# Minibinder design against TusB

The target was the sulfurtransferase complex subunit TusB from a Thermoproteota archaeon.

Target sequence: MRLLILATKPPSRLGELTWVLELATEVKRGGGEVALYLAGDAVLAARRQCRTVKMLASAGCEVYVCRKDLEARGVKESSLLDGVRVLEDFYLQLVEDAVERCSHVVSV

Starting binder sequence: NPEYTPEEAEAYREAGALYNAVLLERYGVTPEEFDEMDDEELDYEDLADAEAVMRQYLVEKGIIEEEQ

Structure prediction before any mutation:
Amino acid sequence: MRLLILATKPPSRLGELTWVLELATEVKRGGGEVALYLAGDAVLAARRQCRTVKMLASAGCEVYVCRKDLEARGVKESSLLDGVRVLEDFYLQLVEDAVERCSHVVSV
Amino acid sequence: NPEYTPEEAEAYREAGALYNAVLLERYGVTPEEFDEMDDEELDYEDLADAEAVMRQYLVEKGIIEEEQ
């Protein structure tokens, strides 16, 4: 099982998503994979001062972030959580992952 | 569509400047200090005011919709 989570809301709104952490934890406990894709305002959550994404990464989730959206918001790559992967072709990879590898897709 | 027009790109750049101004005015944190911080120094509630100012500016410029 591979769960794809697309987040587009800013960190303050992602902090209200306890159920996302619970869902990701249950998938990981079942031996599944979780991929988190951060776009729009959610790219602010890829910074190391933000807890929700750090907790998901610590749980073993893959984390991807849109470079265009980072640049638009002035977020330096040096300020990102360790292990976050910055994508040039974010939406191409998102669609390929969702279609070819994922069994479930959730948008938040 | 994820592509930004020049107008959108400029609006996001100004929104980022407003975000940084809130961090400095309300929390005493410069952009350089913020880039060096980790999650143990600020939490989501500390960021919410800066995000609200940024979002309100973008709504007023017609770049994003008011819906959350």
């Amino acid at each position: 099982m591979r769960l794809l989570i697309l987040a587009t809301k800013p960190p303050s709104r992602l902090g209200e998503l306890t159920w996302v952490l619970e869902l990701a934890t249950e998938v990981k406990r079942g031996g599944g994979e979780v991929a988190l894709y951060l776009a729009g305002d959610a790219v602010l959550a890829a910074r190391r001062q933000c807890r929700t994404v750090k907790m998901l990464a610590s749980a073993g989730c893959e984390v991807y972030v849109c470079r265009k959206d980072l640049e638009a918001r002035g977020v330096k790559e040096s300020s990102l959580l360790d292990g976050v992967r910055v994508l040039e072709d974010f939406y191409l990879q998102l669609v390929e992952d969702a279609v070819e590898r994922c069994s479930h897709v959730v948008s938040v | 569509n994820p592509e930004y027009t020049p107008e959108e790109a400029e609006a996001y750049r100004e929104a980022g400047a407003l975000y940084n101004a809130v961090l400095l005015e309300r929390y005493g944190v410069t952009p350089e200090e913020f880039d060096e911080m980790d999650d143990e120094e600020l939490d989501y509630e500390d960021l919410a005011d800066a995000e609200a100012v940024m979002r309100q500016y973008l709504v007023e410029k017609g770049i994003i919709e008011e819906e959350q």

All structures and binding outcomes here are computed predictions, with no experimental affinity measurements behind them.

1. L47W, in the binder's third helix, reduced predicted binding. Neither the starting design nor this variant could be placed reliably on the target, so there were no contacts to explain the cost of the larger, aromatic side chain. The starting design remained the parent sequence.

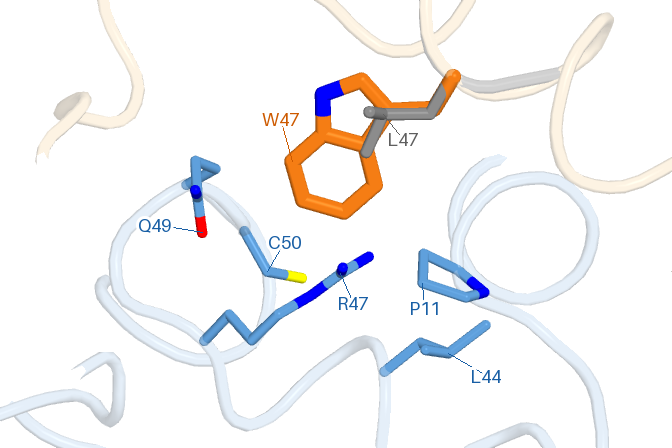
L47W near target P11, L44, R47, Q49 and C50, with the old side chain in gray, the new one in orange and target residues in blue. Only one of the repeated predictions is pictured each time, with dashes for its possible hydrogen bonds; a bond that most other predictions lack is treated as absent in the text.

2. E10K+L42I+D49A improved predicted binding and became the parent sequence. The binder now had a well-defined position on the target. I42, in a binder loop, lay against target Q49 and hydrogen-bonded through its backbone to target R51. K10 in the first helix and A49 in the third made no lasting contact, although they made the very acidic binder less negative. Since the replacements came together, none could be credited individually.

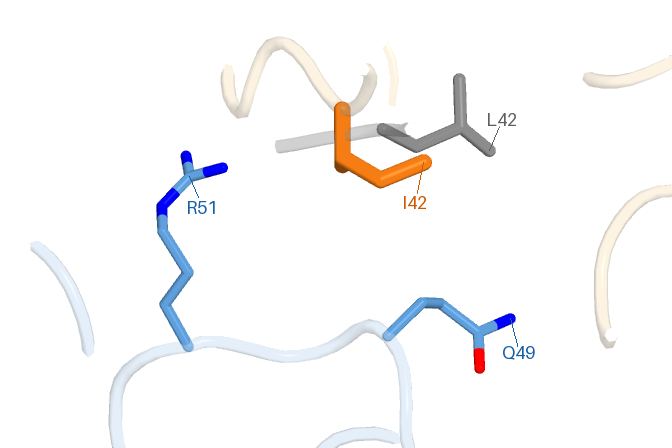
L42I beside target Q49 and R51.

3. With E51I, predicted affinity was much lower. In the parent sequence, this third-helix glutamate rested against target P10 and S12 and hydrogen-bonded to both the backbone and side chain of S12. Isoleucine cannot form such bonds with its side chain, which may be why the variant had no reliable binding mode. It was discarded.

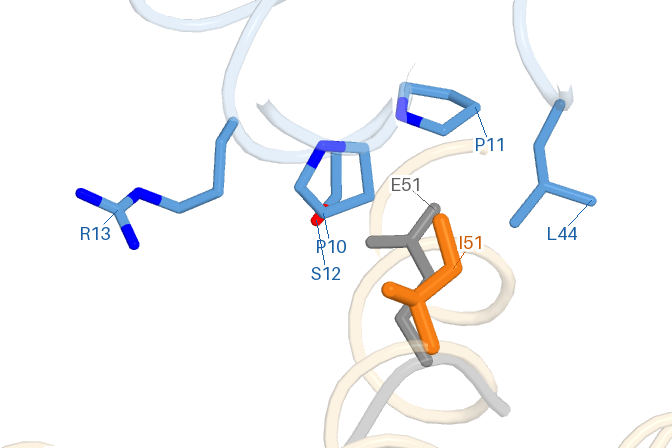
E51I laid onto the earlier pose, near target P10, P11, S12, R13 and L44.

4. E51V also greatly reduced predicted binding and was dropped. Valine is shorter than isoleucine but similarly nonpolar and branched next to the backbone, a shape that suits helices poorly. It offered no substitute for the glutamate's hydrogen bonds to target S12, and the binder's placement again became uncertain.

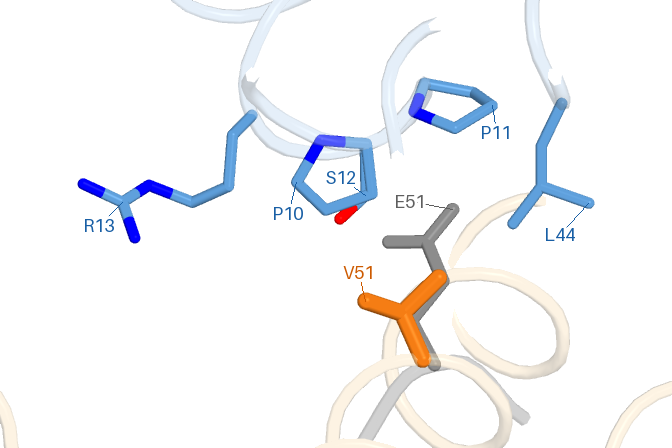
E51V superimposed on the earlier pose, with target P10, P11, S12, R13 and L44.

5. The modelled interface deteriorated with Y12L+Y19V+M54K, which was not kept. In the binder's first helix, Y12 had lain against target A72 and R73, while Y19 had touched and hydrogen-bonded to target R47. M54, in the third helix, had met target L44. The variant removed both aromatic rings and put a charge in place of a hydrophobic partner for that leucine. No dependable pose remained, and any of these changes could have contributed.

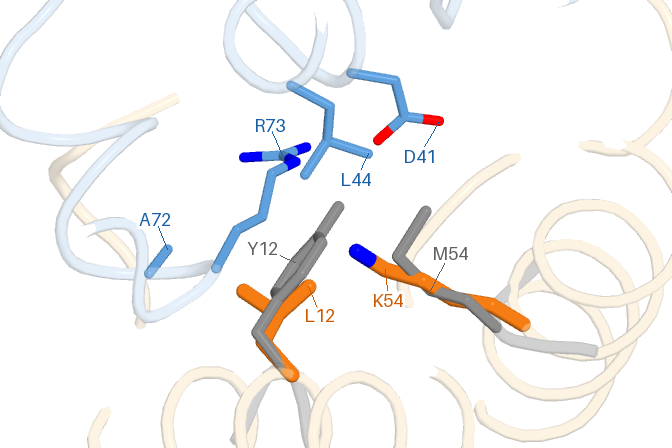
Y12L and M54K laid onto the earlier pose, near target D41, L44, A72 and R73.

6. M54P made predicted affinity far lower, so methionine stayed. Its long, flexible side chain had given target L44 a nonpolar partner. Proline has much less reach and lacks the backbone NH needed for helical hydrogen bonding. The loss of a defined pose could therefore reflect a distorted third helix as well as the missing contact.

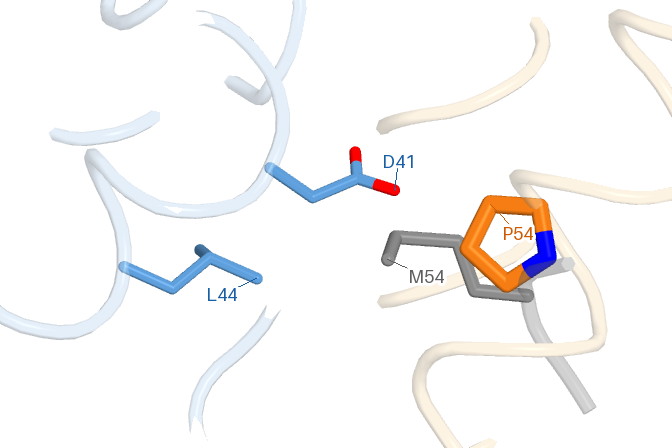
M54P near target D41 and L44.

7. Predicted binding was sharply reduced by Y12F, and the variant was set aside. Phenylalanine retained the ring that had rested on target A72 and R73, yet the complex could no longer be modelled with confidence. Only the hydroxyl was removed, which suggested that it mattered. It had no steady hydrogen bond to the target in the parent sequence, however, so the contacts did not explain the size of the loss.

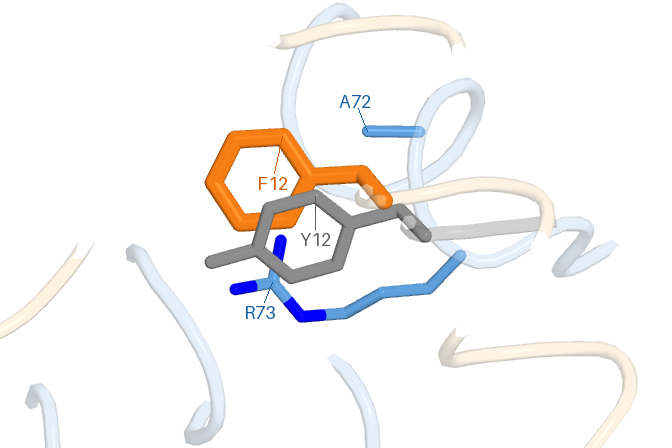
Y12F beside target A72 and R73.

8. Y19I caused a large deterioration of the modelled interface and was rejected. The tyrosine had both lain against target R47 and hydrogen-bonded to it, a pairing that suits arginine's flat, polar end. Isoleucine has neither ring nor hydroxyl, and the variant had no settled position on the target. Together with the earlier variant containing Y19V, this suggested that a branched aliphatic residue was a poor substitute here.

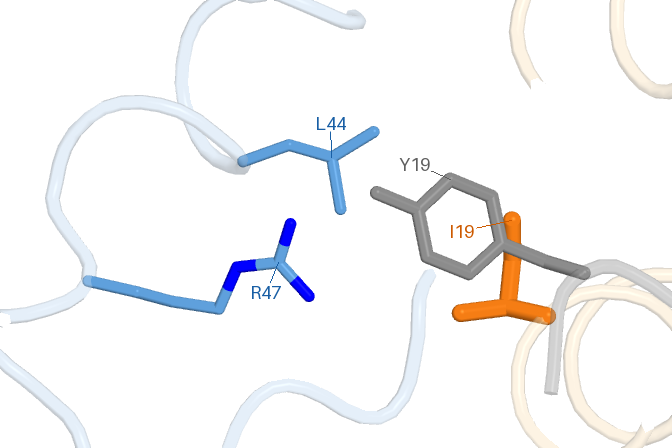
Y19I overlaid on the earlier pose, with target L44 and R47.

9. E51L left predicted binding essentially unchanged. The binder adopted a different pose, in which L51 lay against target D41 and R73 instead of contacting P10 and S12. Leucine suits helices better than isoleucine or valine, which may have helped it support another arrangement. The result did not show that leucine could do the glutamate's job at target S12, and the parent sequence kept E51.

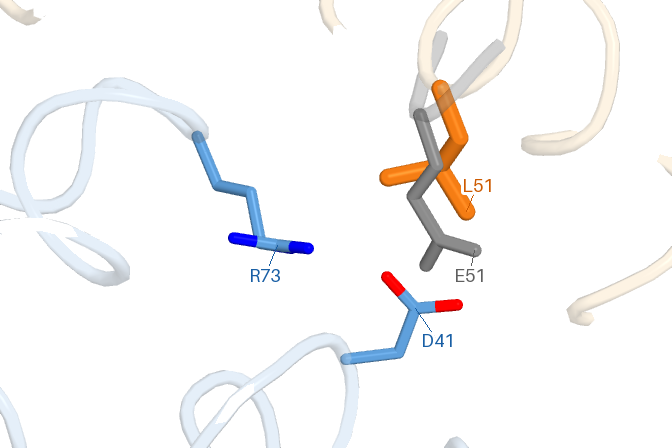
E51L near target D41 and R73, with the old binder laid onto the new pose.

10. For Y4W, predicted affinity was far lower. Y4, in the binder's N-terminal loop, had nestled against target K68 and A72 and hydrogen-bonded to D69 and R73. Tryptophan is bulkier and lacks a hydroxyl that can both donate and accept hydrogen bonds, so it probably could not reproduce that fit. The variant had no trustworthy pose, and tyrosine was retained.

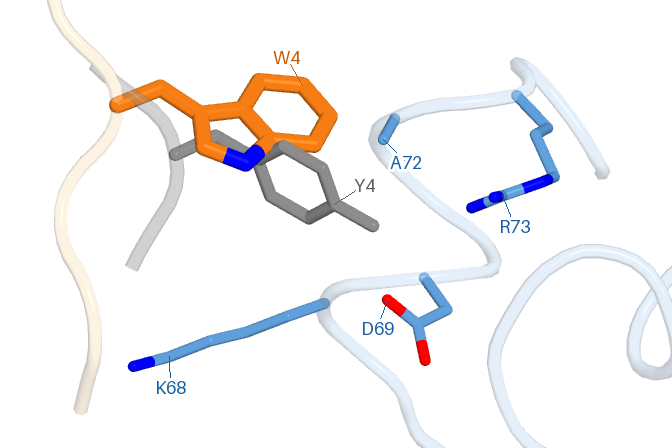
Y4W laid onto the earlier pose, among target K68, D69, A72 and R73.

11. E51A strongly reduced predicted binding and was not carried forward. Alanine is small and favors helices, so bulk or branching alone could not account for the losses at this position. With no way to reach and hydrogen-bond to target S12, the variant lacked a clear binding mode. The original pose appeared to depend on the glutamate, as even the tolerated leucine had come with a different one.

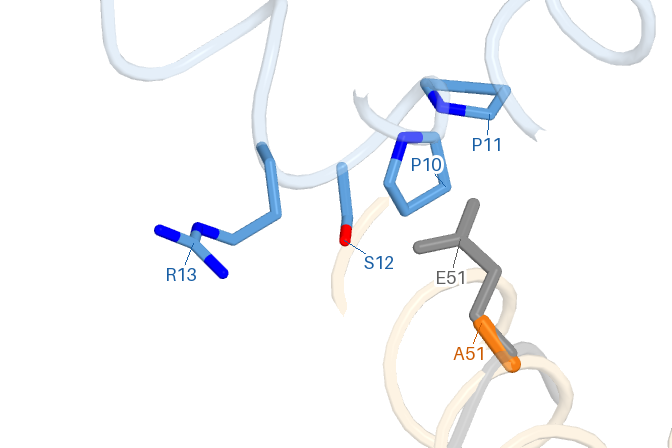
E51A superimposed on the earlier pose, near target P10, P11, S12 and R13.

12. Predicted affinity was lower with E3K, which was discarded. E3, in the binder's N-terminal loop, had formed a salt bridge with target K68. Reversing its charge probably turned that attraction into repulsion right beside the Y4 contacts, and the binder could no longer be positioned reliably.

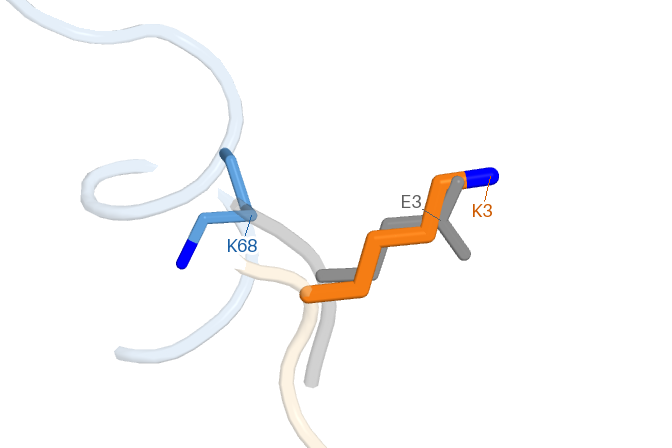
E3K beside target K68.

13. I64V improved the modelled interface and was taken into the parent sequence. Neither isoleucine nor the slightly smaller valine made a persistent target contact from this position in the binder's C-terminal loop. Elsewhere, binder Y12 gained a hydrogen bond to target R73. The benefit was presumably indirect, perhaps through a small shift in how the binder sat.

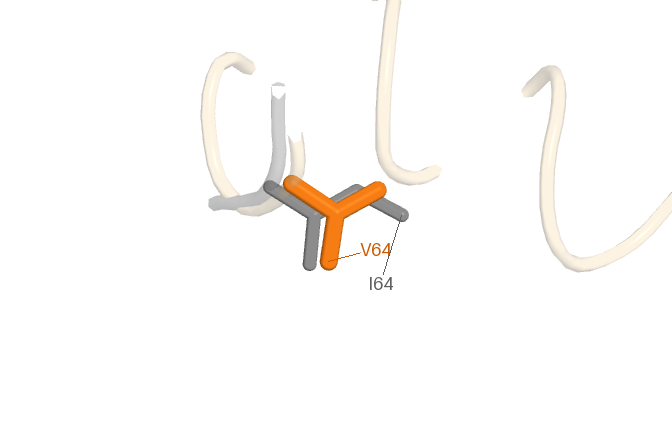
I64V, with no target residue close enough to be drawn.

14. I42M reduced predicted binding, so isoleucine stayed. Methionine kept neither the contact with target Q49 nor the backbone hydrogen bond to target R51. Binder F34 gained a contact with target R47, but this evidently did not compensate. Isoleucine's compact, branched side chain may have held the loop in place better than a flexible, unbranched one.

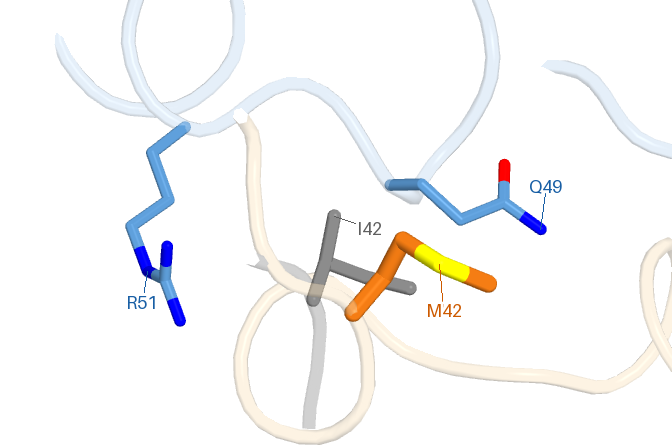
I42M near target Q49 and R51.

15. The modelled interface deteriorated greatly with E67H, and the replacement was dropped. E67, near the binder's C terminus, had formed a salt bridge with target R13, whereas the mostly neutral histidine found no steady partner. Binder D39 and I42 also lost their backbone hydrogen bonds to target R51, and binder Y44 lost contact with target S12. The salt bridge may thus have helped to seat a much wider part of the binder.

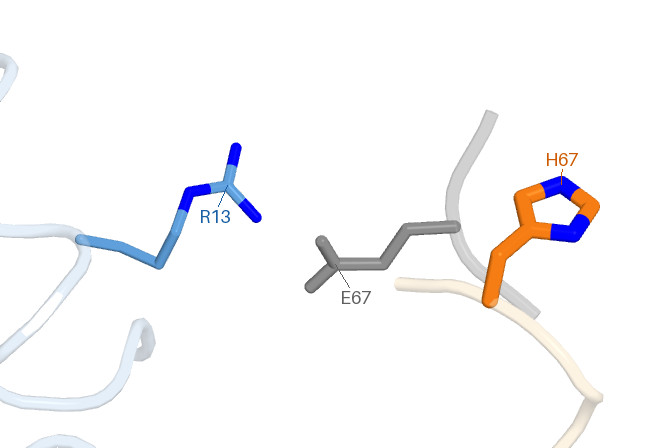
E67H beside target R13.

16. L24T gave much higher predicted affinity and was kept. Neither leucine nor the smaller, polar threonine made a lasting target contact from this first-helix position, but the interface shifted elsewhere. Binder R13 gained a backbone-to-backbone hydrogen bond with target A72, while binder N20 hydrogen-bonded to target R47 and binder F34 settled against that arginine. Hydrogen bonds from binder Y12 to target R73 and binder Y19 to target R47 were lost, as was a salt bridge between binder E32 and target K76. The replacement may have altered how the first helix sat, though the contacts did not reveal how.

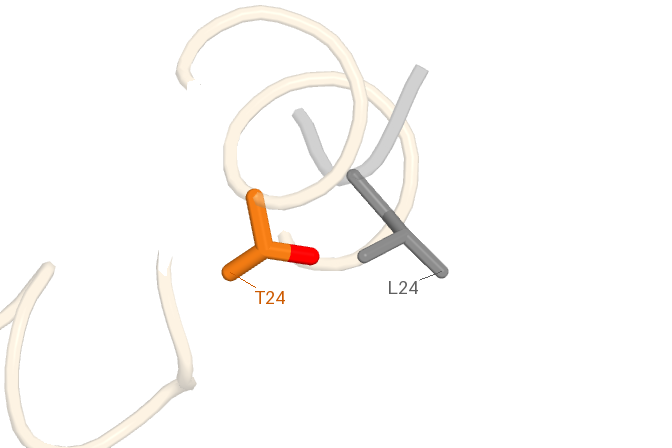
L24T, with no target residue near enough to be shown.

The best design overall carried E10K+L24T+L42I+D49A+I64V. Its predicted binding was greatly improved over the start, and its interface was modelled with confidence.

Final binder sequence: NPEYTPEEAKAYREAGALYNAVLTERYGVTPEEFDEMDDEEIDYEDLAAAEAVMRQYLVEKGIVEEEQ

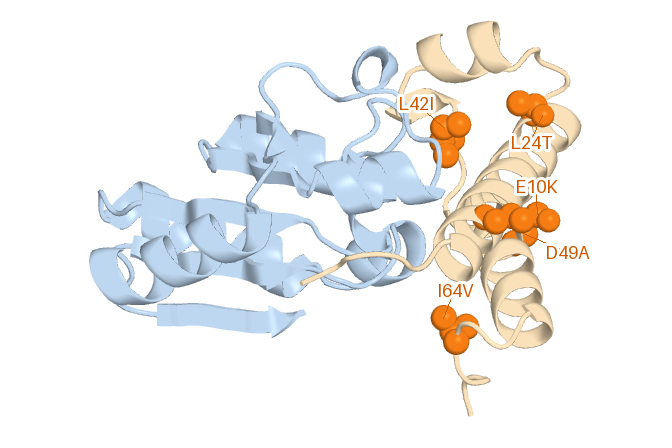
The whole final complex, with the target in pale blue, the binder in pale orange and side chains that differ from the start as orange spheres.

The predictions favored acidic side chains facing the target's basic residues. In the final model, binder D35 paired with target R47, binder D38 and D39 with target K54, and binder E67 with target R13. The original pose also favored binder E51 for hydrogen bonding to target S12. Glutamate was preferred to lysine at binder position 3, although its salt bridge to target K68 was not among the final contacts.

Tyrosine was favored at binder positions 4 and 12, against the target helix bearing K68, D69, A72 and R73, and at position 19, which ended up beside target L44 along with binder M54. The target stretch from R47 to T52 was held by binder N20, F34, D35, D39, I42 and Y44, through a mix of packing and hydrogen bonds, several involving backbone atoms. Of these binder positions only 42 was varied, and branched isoleucine was preferred there to methionine.

The predictions argued against removing the charge at binder position 67, placing isoleucine, valine or alanine at 51, or putting proline at 54. They also disfavored exchanging the tyrosines at 4, 12 and 19, even for other aromatics at 4 and 12. The single replacements that improved predicted binding were smaller side chains without steady target contacts, T24 and V64, which favored keeping the contact residues and adjusting the structure around them.